# Designing a minibinder against GvpU

GvpU is a gas vesicle accessory protein, here from Acetobacter. The sequence used may represent just one domain of it.

Target sequence: MPEDKVFNNDEDFFLQNIVKLSNKFGVGFDITLLVSGVMVSGTLISGRDYYEGQGDVFLKLSKQEDSIEKTLGEFWKGFSAIYDAEENENITLEDVPAPAYIHLSNAQIVSGITITPQPPIAFWRGKISSVDGFFIGRVSPGAG

The site runs along a target helix that displays Ile68, Thr71, Glu74, Phe75, Gly78, Phe79 and Ile82. Asp66 and Ser67 lie in the loop leading into it, and Tyr101 and Arg125 sit on nearby strands. The binder has 65 residues and three helices.

Starting binder: MTAEEAAKLIKERLETLLEKLKKIEARKGEESPFLDELIETVERNISEVSSADDEEEKEYYRNLI

Predicted complex (target, then binder):
């Protein structure tokens, strides 16, 4: 099926492979993305960790068993199943489908000298095709 | 995951979400504009994913997840 793949230059090959490693093996590290003229700085996480974590955020908002918040939390967590097949040791990294999204934890927006919010955004996701550039590492303020 | 599998997963997750939201609505017995809008949005999304017939339409759903 590689011949049927639509090649397009909107998606960074190296970033896609970094995301594949994260989704398959749970590899994570600090990364900064240039998206729509601003930098988004955070820790790379797997898609599974994103869906589970974002779901947990909704569940923690729930005040009762049958709340909208709990229902949304369960809805989010259900998408973690996407990654069950990718985590199978019988599937090589080459066979992992090209991801469309990159997921971060503890994300902050960097604009000029401003880094917000404090505390960071727990879970963030974005389209890989919308990333204009990236570097390994997190942008931090000069004074903690 | 194939485009077909992704569309199916999304539809199943939305159907489960809708079922639970409607149970919440029935138990409250009061109108909630937020809940009404959420239910309507979920119903629309189910209709849209169910109407996806060709590979390009289903590829859209794979690219959402």
């Amino acid at each position: 099926m590689p011949e049927d793949k639509v090649f397009n230059n909107d998606e960074d090959f190296f970033l896609q492979n970094i995301v594949k490693l994260s989704n398959k093996f749970g590899v994570g590290f600090d990364i900064t993305l240039l998206v729509s003229g601003v930098m988004v700085s955070g820790t790379l996480i797997s898609g599974r960790d994103y869906y589970e974590g974002q779901g947990d955020v909704f569940l923690k908002l729930s005040k009762q068993e049958d709340s909208i918040e709990k229902t949304l939390g369960e809805f989010w967590k259900g998408f973690s199943a996407i990654y069950d097949a990718e985590e199978n040791e019988n599937i090589t990294l080459e066979d992992v489908p090209a991801p469309a999204y990159i997921h971060l934890s503890n994300a902050q927006i960097v604009s000029g000298i401003t880094i917000t919010p404090q505390p960071p955004i727990a879970f963030w996701r974005g389209k890989i095709s919308s990333v204009d550039g990236f570097f390994i590492g997190r942008v931090s303020p000069g004074a903690g | 995951m194939t485009a077909e599998e992704a569309a199916k997963l999304i539809k199943e997750r939305l159907e489960t979400l809708l079922e639970k939201l409607k149970k919440i609505e029935a138990r409250k017995g009061e109108e909630s504009p937020f809940l009404d809008e959420l239910i309507e949005t979920v119903e629309r999304n189910i209709s849209e994913v169910s109407s996806a017939d060709d590979e390009e339409e289903k590829e859209y759903y794979r690219n959402l997840i």

All structures here are computed, and the binding outcomes are judged from those models rather than measured. Each trial mutates the best design so far, called the parent, and is compared with it.

## Trial 1: Leu17 to Ile

Leu17, in the binder's first helix, rests against the target's Thr71 and Phe75. The modeled complex suggests that isoleucine here loosens binding, and the parent stays. The variant has no reliable placement on the target. Isoleucine branches closer to the backbone than leucine does, which may suit both the helix and this patch less well.

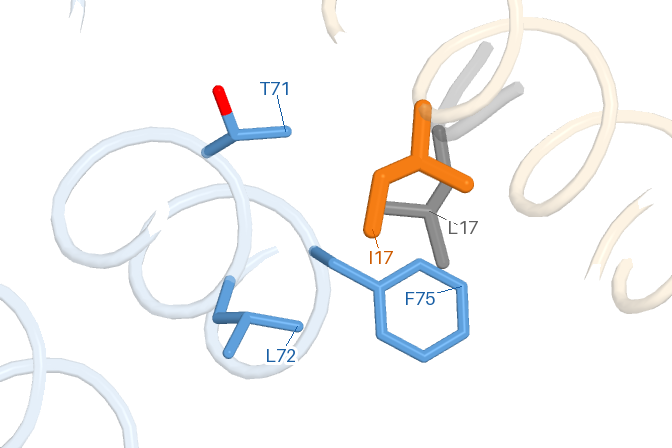
Leu17 to Ile near Thr71, Leu72 and Phe75, with the old side chain gray, the new one orange and target residues blue. These views use one predicted model apiece and draw its polar contacts as dashes; the text follows the consensus of the predictions, so the two can differ.

## Trial 2: Met1 to Gln, Arg13 to Glu, Phe34 to Leu

The binder's Met1 touches the target's Ile82, Arg13 lies across Phe75, Gly78 and Phe79, and Phe34 in the second helix meets Ile68. For predicted binding, the set is inconsequential, so it is not kept.

Gln1 and Glu13 retain the old contacts. Leu34 and its neighbor Leu35 let go of Ile68, while binder Arg62 gains a hydrogen bond to the backbone of target Ala98. Losses and gains may cancel.

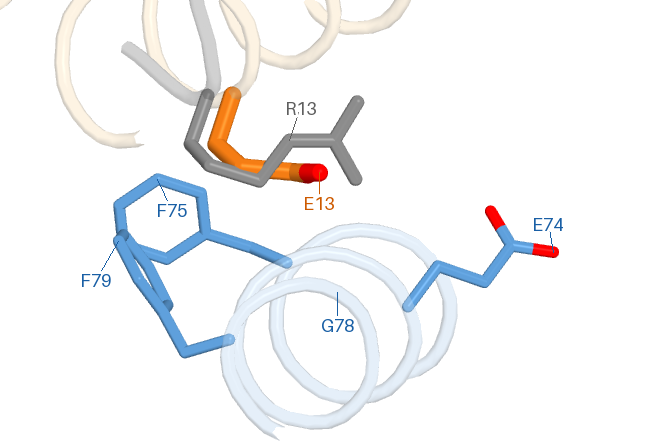
Arg13 to Glu beside the target's Glu74, Phe75, Gly78 and Phe79.

## Trial 3: Leu17 to Ile, Ile24 to His, Arg27 to Tyr

All three sit in the first helix. Leu17 contacts the target's Thr71 and Phe75, Ile24 nestles against Asp66, Ser67 and Ile68, and Arg27 forms a salt bridge with Asp66. It would seem that the combination leaves predicted affinity far lower, and it is dropped.

The model cannot dock it convincingly. Ile17 is unfavorable alone, and losing the positive charge opposite Asp66 may add to the cost.

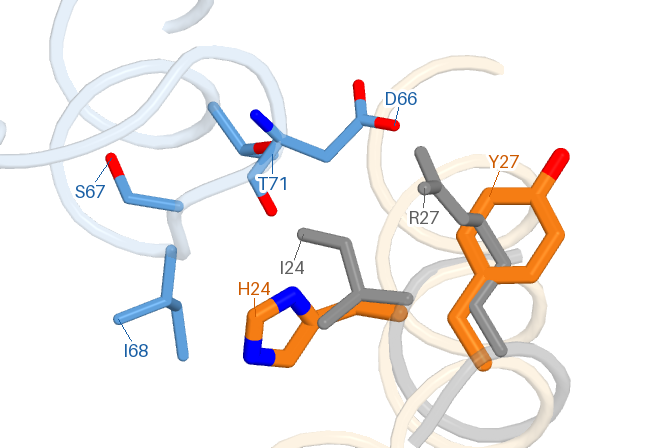
Ile24 to His and Arg27 to Tyr near the target's Asp66, Ser67, Ile68 and Thr71.

## Trial 4: Leu64 to Gln

Leu64, in the binder's third helix, hydrogen bonds through its backbone to target Arg125. If this mutation were made, binding would probably be about the same, so the parent stands. Gln64 keeps the bond, as expected for one that does not use the side chain, though binder Asn63 loses its bond to target Tyr101.

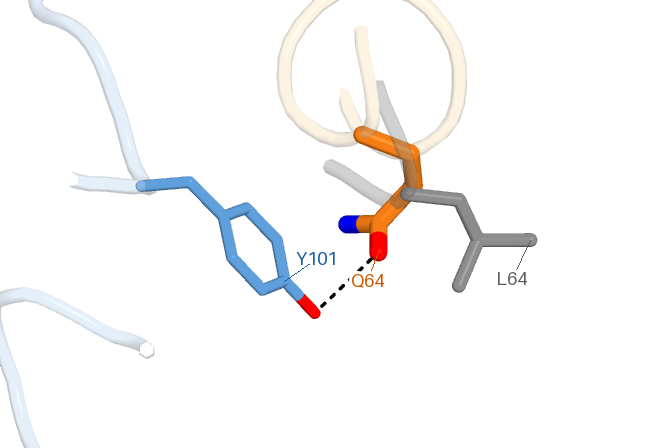
Leu64 to Gln next to the target's Tyr101.

## Trial 5: Arg13 to Leu

Binder Arg13 stretches over the target's Phe75, Gly78 and Phe79. The modeled complex suggests that leucine here tightens binding, and this design becomes the parent.

Leu13 touches the same residues, while binder Leu9 eases away from Ile82. Two aromatic rings and a glycine make a greasy hollow with no partner for a charge. Arginine and glutamate can both lie there, but leucine probably covers it without the cost of drawing a charged group away from water.

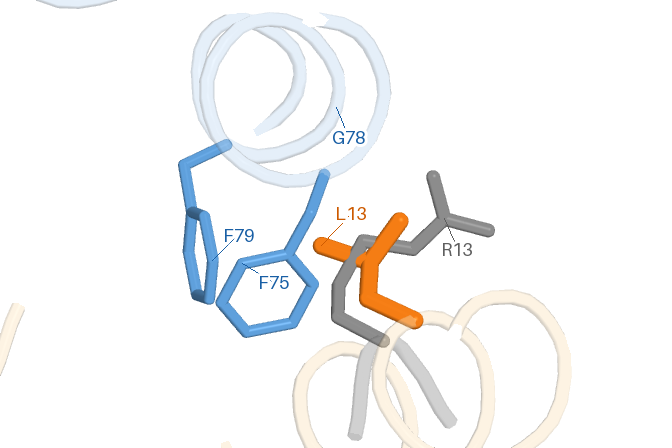
Arg13 to Leu against the target's Phe75, Gly78 and Phe79.

## Trial 6: Leu13 to His, Ile24 to Leu, Ile65 to Gln

Leu13 covers the target's hollow at Gly78, Ile24 meets Asp66, Ser67 and Ile68, and the binder's last residue, Ile65, touches Phe79 and Ile82. For modeled binding, the trio is very harmful and is discarded.

No dependable complex emerges. Polar histidine may suit the hollow poorly, but this trial cannot separate the three mutations.

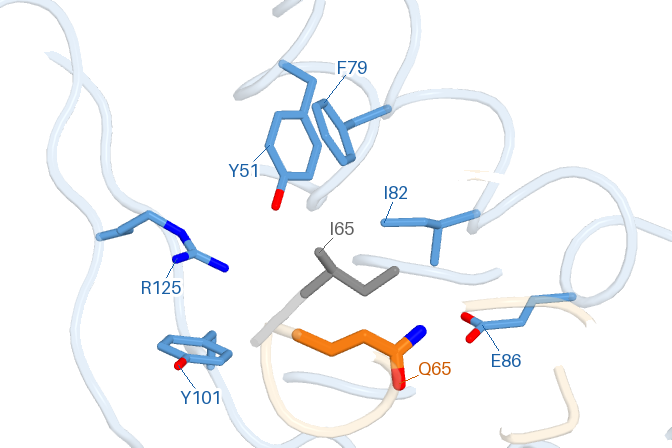
Ile65 to Gln, with the variant laid onto the parent's pose, near the target's Phe79, Ile82, Tyr101 and Arg125.

## Trial 7: Leu9 to Ile, Lys20 to His, Ile24 to Gln

Binder Leu9 grazes the target's Gly78, Ala81 and Ile82. Lys20 leans on Thr71 and pairs with Glu74, and Ile24 sits by Asp66, Ser67 and Ile68. These mutations appear to leave predicted affinity much lower, and the parent remains.

The binder's position becomes uncertain. Histidine is shorter than lysine and mostly uncharged, so it is unlikely to sustain the salt bridge, and glutamine offers Ile68 less nonpolar surface.

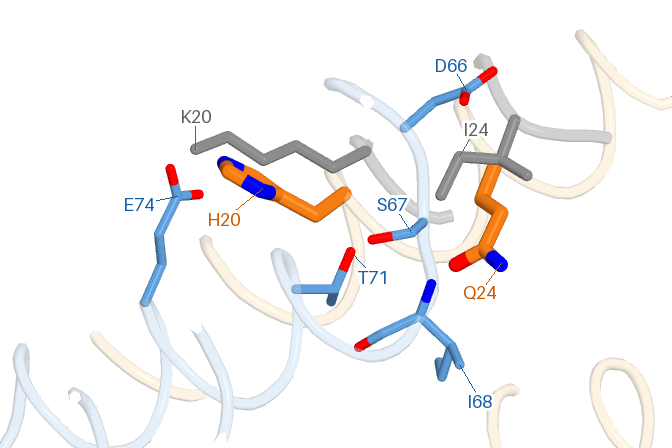
Ile24 to Gln and Lys20 to His near the target's Asp66, Ser67, Ile68, Thr71 and Glu74.

## Trial 8: Ile24 to Leu

Binder Ile24 fits against Asp66, Ser67 and Ile68, where the target helix begins. With leucine there, binding would probably be compromised, so isoleucine stays.

Leu24 reaches the same residues, but binder Leu17 loses Thr71, and Phe34 and Leu35 lose Ile68. The two side chains are equally large and similarly greasy, so the likely cause is shape: leucine may seat the binder differently.

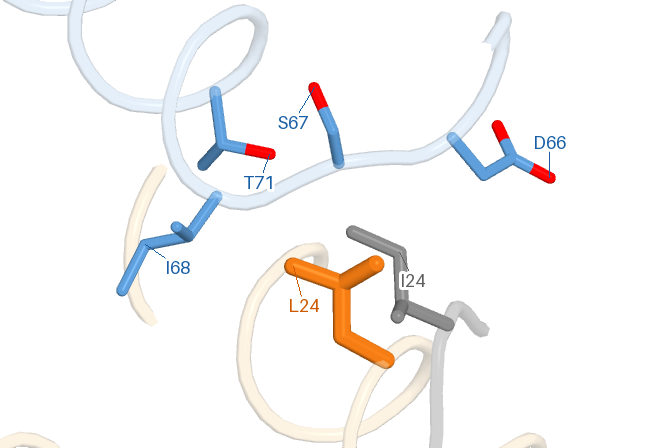
Ile24 to Leu beside the target's Asp66, Ser67, Ile68 and Thr71.

## Trial 9: Leu13 to Phe, Leu17 to Trp, Phe34 to Trp

The binder's Leu13 and Leu17 share the target's Phe75, and Phe34 contacts Ile68. The modeled complex suggests that enlarging all three greatly loosens binding, and none is kept. The model finds no trustworthy arrangement, perhaps because the larger rings crowd helices that already lie close together.

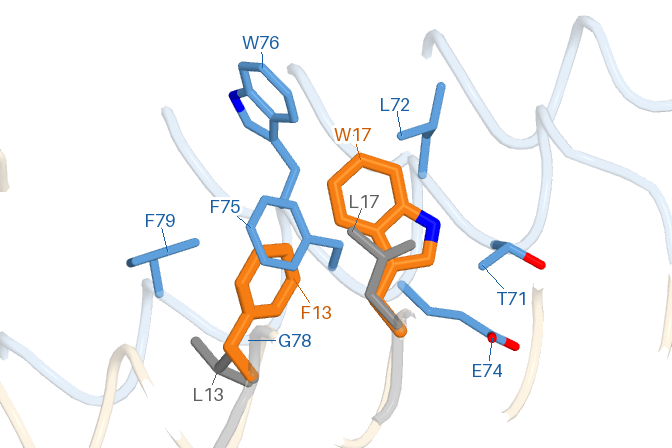
Leu13 to Phe and Leu17 to Trp, with the variant laid onto the parent's pose, near the target's Thr71, Phe75, Gly78 and Phe79.

## Trial 10: Leu13 to Val, Ile24 to Phe, Leu35 to Trp

Leu13 occupies the hollow by the target's Phe75 and Phe79, while Ile24 and Leu35 both touch Ile68. For predicted binding, this set is strongly harmful, and the parent carries on.

The variant does not settle into a credible complex. Valine may underfill the hollow while the new rings crowd Ile68, though neither idea is tested alone.

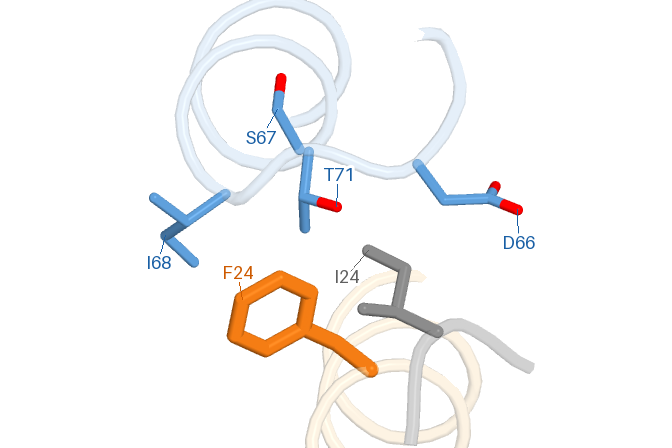
Ile24 to Phe near the target's Asp66, Ser67, Ile68 and Thr71.

## Trial 11: Lys20 to Thr, Leu35 to Trp, Asn63 to Leu

Binder Lys20 touches the target's Thr71 and bridges to Glu74, Leu35 meets Ile68, and Asn63 bonds through its backbone to Tyr101. It would seem that the mutations leave expected affinity far lower, so they are set aside.

There is no reliable pose to inspect. Threonine cannot form the salt bridge, but Trp35, shared with the previous trial, is also a suspect.

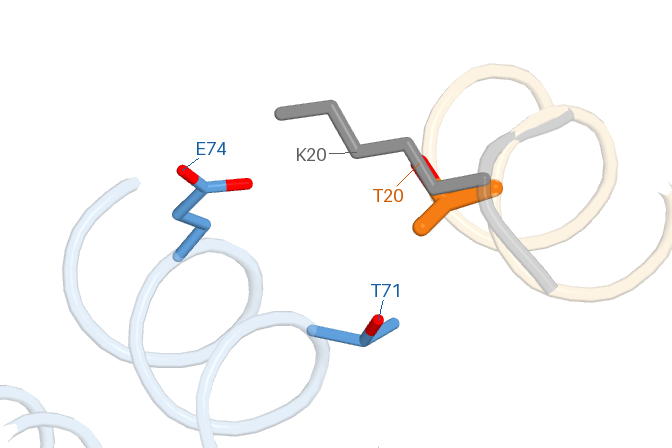
Lys20 to Thr opposite the target's Thr71 and Glu74.

## Trial 12: Asn45 to Glu

Asn45, in the binder's second helix, has no consistent contact with the target. If it became glutamate, binding would probably be essentially untouched, and the parent is retained. Glu45 finds no partner either, so its charge presumably sits too far away to matter.

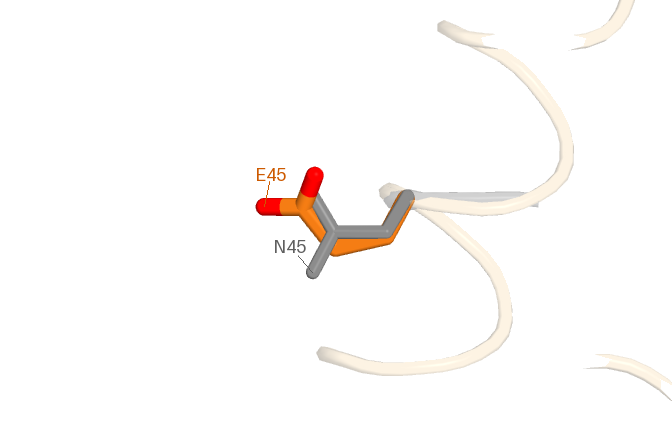
Asn45 to Glu, with no target residue close enough to be drawn.

## Trial 13: Met1 to Leu, Leu21 to Trp, Leu64 to Tyr

Binder Met1 touches the target's Ile82, Leu21 lies against Ile68 and Thr71, and Leu64 brushes Tyr101 and Arg125. Modeling suggests that together these mutations loosen binding sharply, and they are dropped.

The docking is too uncertain to read. Positions 1 and 64 have each accepted glutamine, which loosely points to the bulky Trp21, but the cause is not isolated.

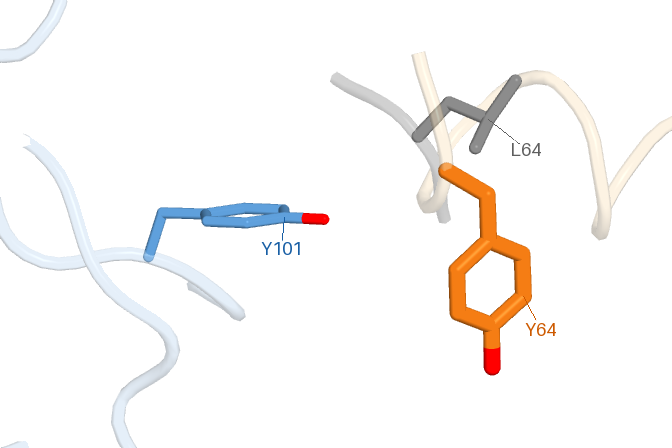
Leu64 to Tyr, with the variant laid onto the parent's pose, near the target's Tyr101.

## Trial 14: Leu13 to Phe, Arg27 to Glu, Phe34 to Tyr

Binder Leu13 covers the target's Phe75, Gly78 and Phe79, Arg27 pairs with Asp66, and Phe34 meets Ile68. For predicted binding, the combination is harmful, so the parent stays.

The binder shifts. Phe13 now touches Leu72, Phe75, Trp76 and Phe79, and binder Met1 and Leu9 pick up contacts. However, Glu27 and Tyr34 make no lasting ones, Leu14 loses Phe75, and Leu17 loses both Thr71 and Phe75. Repulsion between Glu27 and Asp66, or the larger ring at position 13, could drive the move.

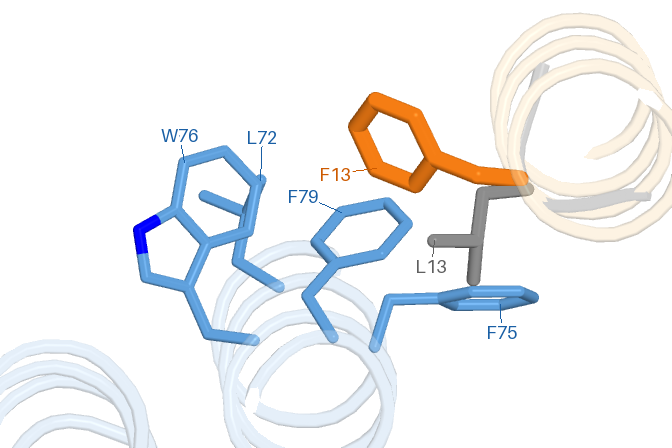
Leu13 to Phe, with the old binder laid onto the new pose, near the target's Leu72, Phe75, Trp76 and Phe79.

## Trial 15: Ile65 to Gln

Ile65, at the binder's C-terminus, rests on the target's Phe79 and Ile82. It would seem that glutamine leaves predicted affinity higher, and this variant becomes the parent.

Gln65 makes backbone-to-backbone hydrogen bonds with the target's Ala100 and Tyr101. Binder Arg62 gains a salt bridge to Glu11 and contact with Ala100, and the backbone of Asn63 switches from Tyr101 to Arg125. A polar final residue may free the tail to leave the greasy patch and pair with the target's backbone. The same mutation appears in trial 6, where its companions probably masked the benefit.

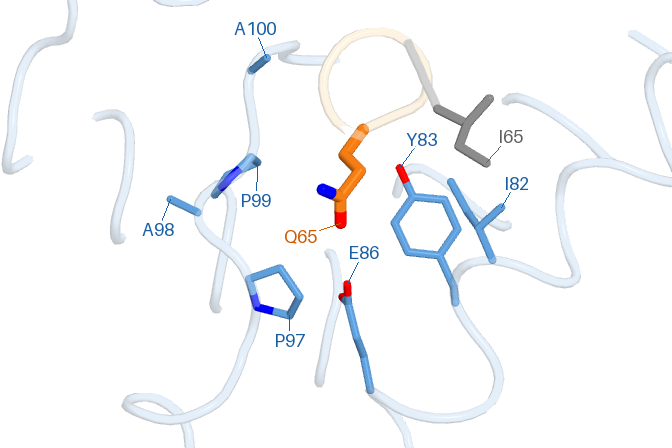
Ile65 to Gln, with the old binder laid onto the new pose, near the target's Ile82, Tyr83, Pro99 and Ala100.

## Trial 16: Leu21 to Phe, Phe34 to Met, Glu59 to Tyr

Binder Leu21 now only skims the target's Ile68 and Thr71, Phe34 contacts Ile68, and Glu59 in the third helix has no regular partner. If these mutations were made, binding would probably be badly compromised, so they are not adopted.

Phe21 reaches Ile68, but Met34 and Tyr59 hold no steady contact. Binder Met1 gains Ala81 and Leu9 gains Phe75, while Leu13 loses Gly78 and both Leu14 and Leu17 lose Phe75. The larger Phe21 may lever the middle of the helix off the target.

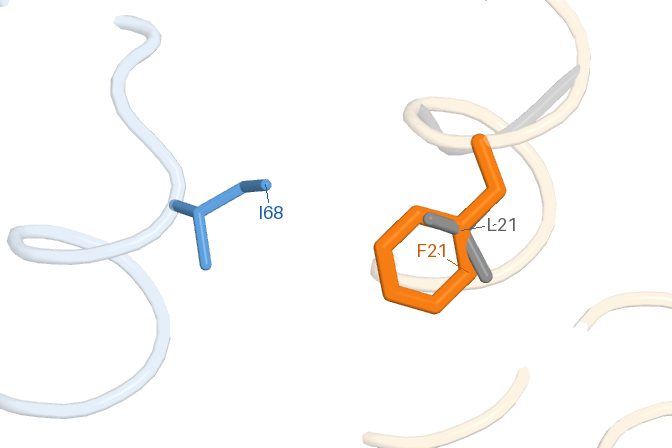
Leu21 to Phe, with the old binder laid onto the new pose, beside the target's Ile68.

## Trial 17: Val42 to Thr

Val42, in the binder's second helix, makes no persistent target contact. The modeled complex suggests that threonine does not appreciably change binding, and the parent stands. Thr42 is similar in shape and also stays clear of the interface.

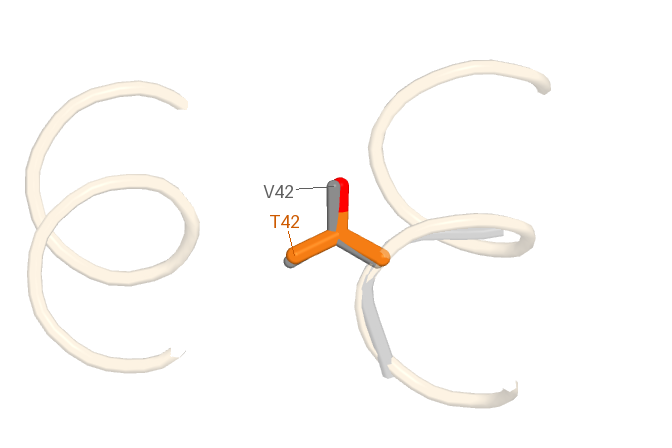
Val42 to Thr, with no target residue near enough to be drawn.

## Trial 18: Glu5 to Lys, Ile10 to Lys, Arg27 to Lys

In the binder's first helix, Glu5 has no steady target contact, Ile10 grazes the target's Phe79, and Arg27 both touches and pairs with Asp66. For predicted binding, the three lysines are beneficial, and they are carried forward.

Lys5 remains unengaged, Lys10 lies against Phe79, and Lys27 preserves the salt bridge. Binder Leu9 settles onto Ala81 and Ile82 and Tyr61 onto Pro97, while Leu64 loses its bond to Arg125. Lysine's long carbon chain can cover a ring, and extra positive charge may suit this acidic target, but no single mutation can take the credit.

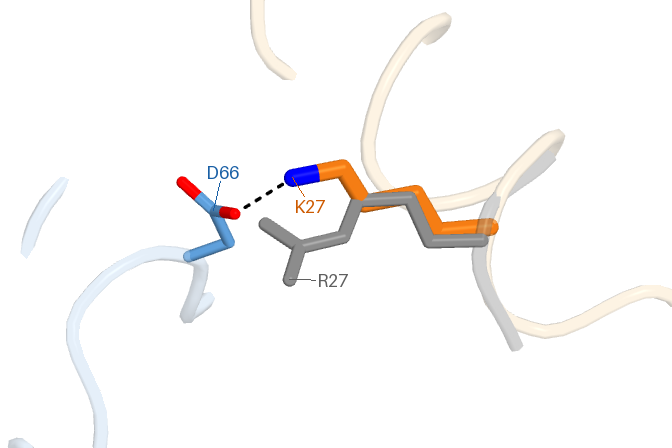
Arg27 to Lys opposite the target's Asp66.

## The resulting design

The best design overall carries Glu5 to Lys, Ile10 to Lys, Arg13 to Leu, Arg27 to Lys and Ile65 to Gln. It is predicted to bind far better than the starting binder, with a confidently modeled interface.

Final binder: MTAEKAAKLKKELLETLLEKLKKIEAKKGEESPFLDELIETVERNISEVSSADDEEEKEYYRNLQ

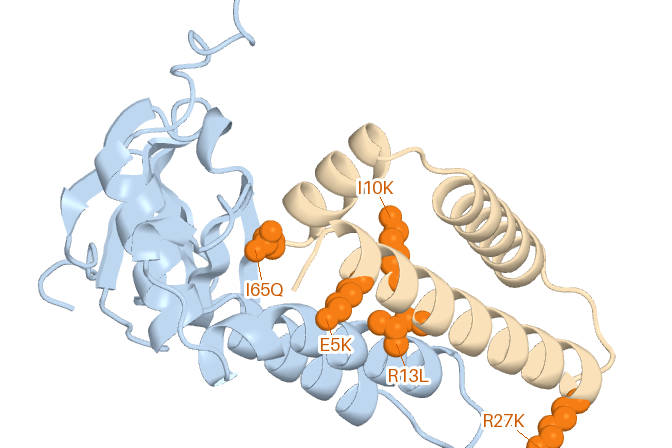
The whole final complex, with the target pale blue, the binder pale orange and side chains that differ from the start as orange spheres.

## What GvpU wants from a binder

The predictions favor a helix with medium-sized nonpolar side chains laid along the target's helix. Binder Leu13 covers Phe75, Gly78 and Phe79, Leu14 and Leu17 flank Phe75, Leu21 meets Thr71, and Ile24 fits against Asp66, Ser67 and Ile68. Shape matters, since exchanging leucine and isoleucine at either 17 or 24 weakens predicted binding. Binder Phe34 and Leu35 add cover for Ile68, though one variant loses those contacts at no net cost.

At the edges, the models favor positive side chains at binder positions 20 and 27, facing the target's Glu74 and Asp66, with Arg62 reaching Glu11. They also favor glutamine over isoleucine at position 65. In the final model its backbone pairs with target Tyr101, while binder Leu64 covers Phe79 and Ile82.

The predictions argue against crowding the interface with larger aromatic residues or removing the salt bridges at 20 and 27, although that evidence comes from combined mutations. The changes tried at binder positions 42 and 45, away from the target, offer no predicted gain.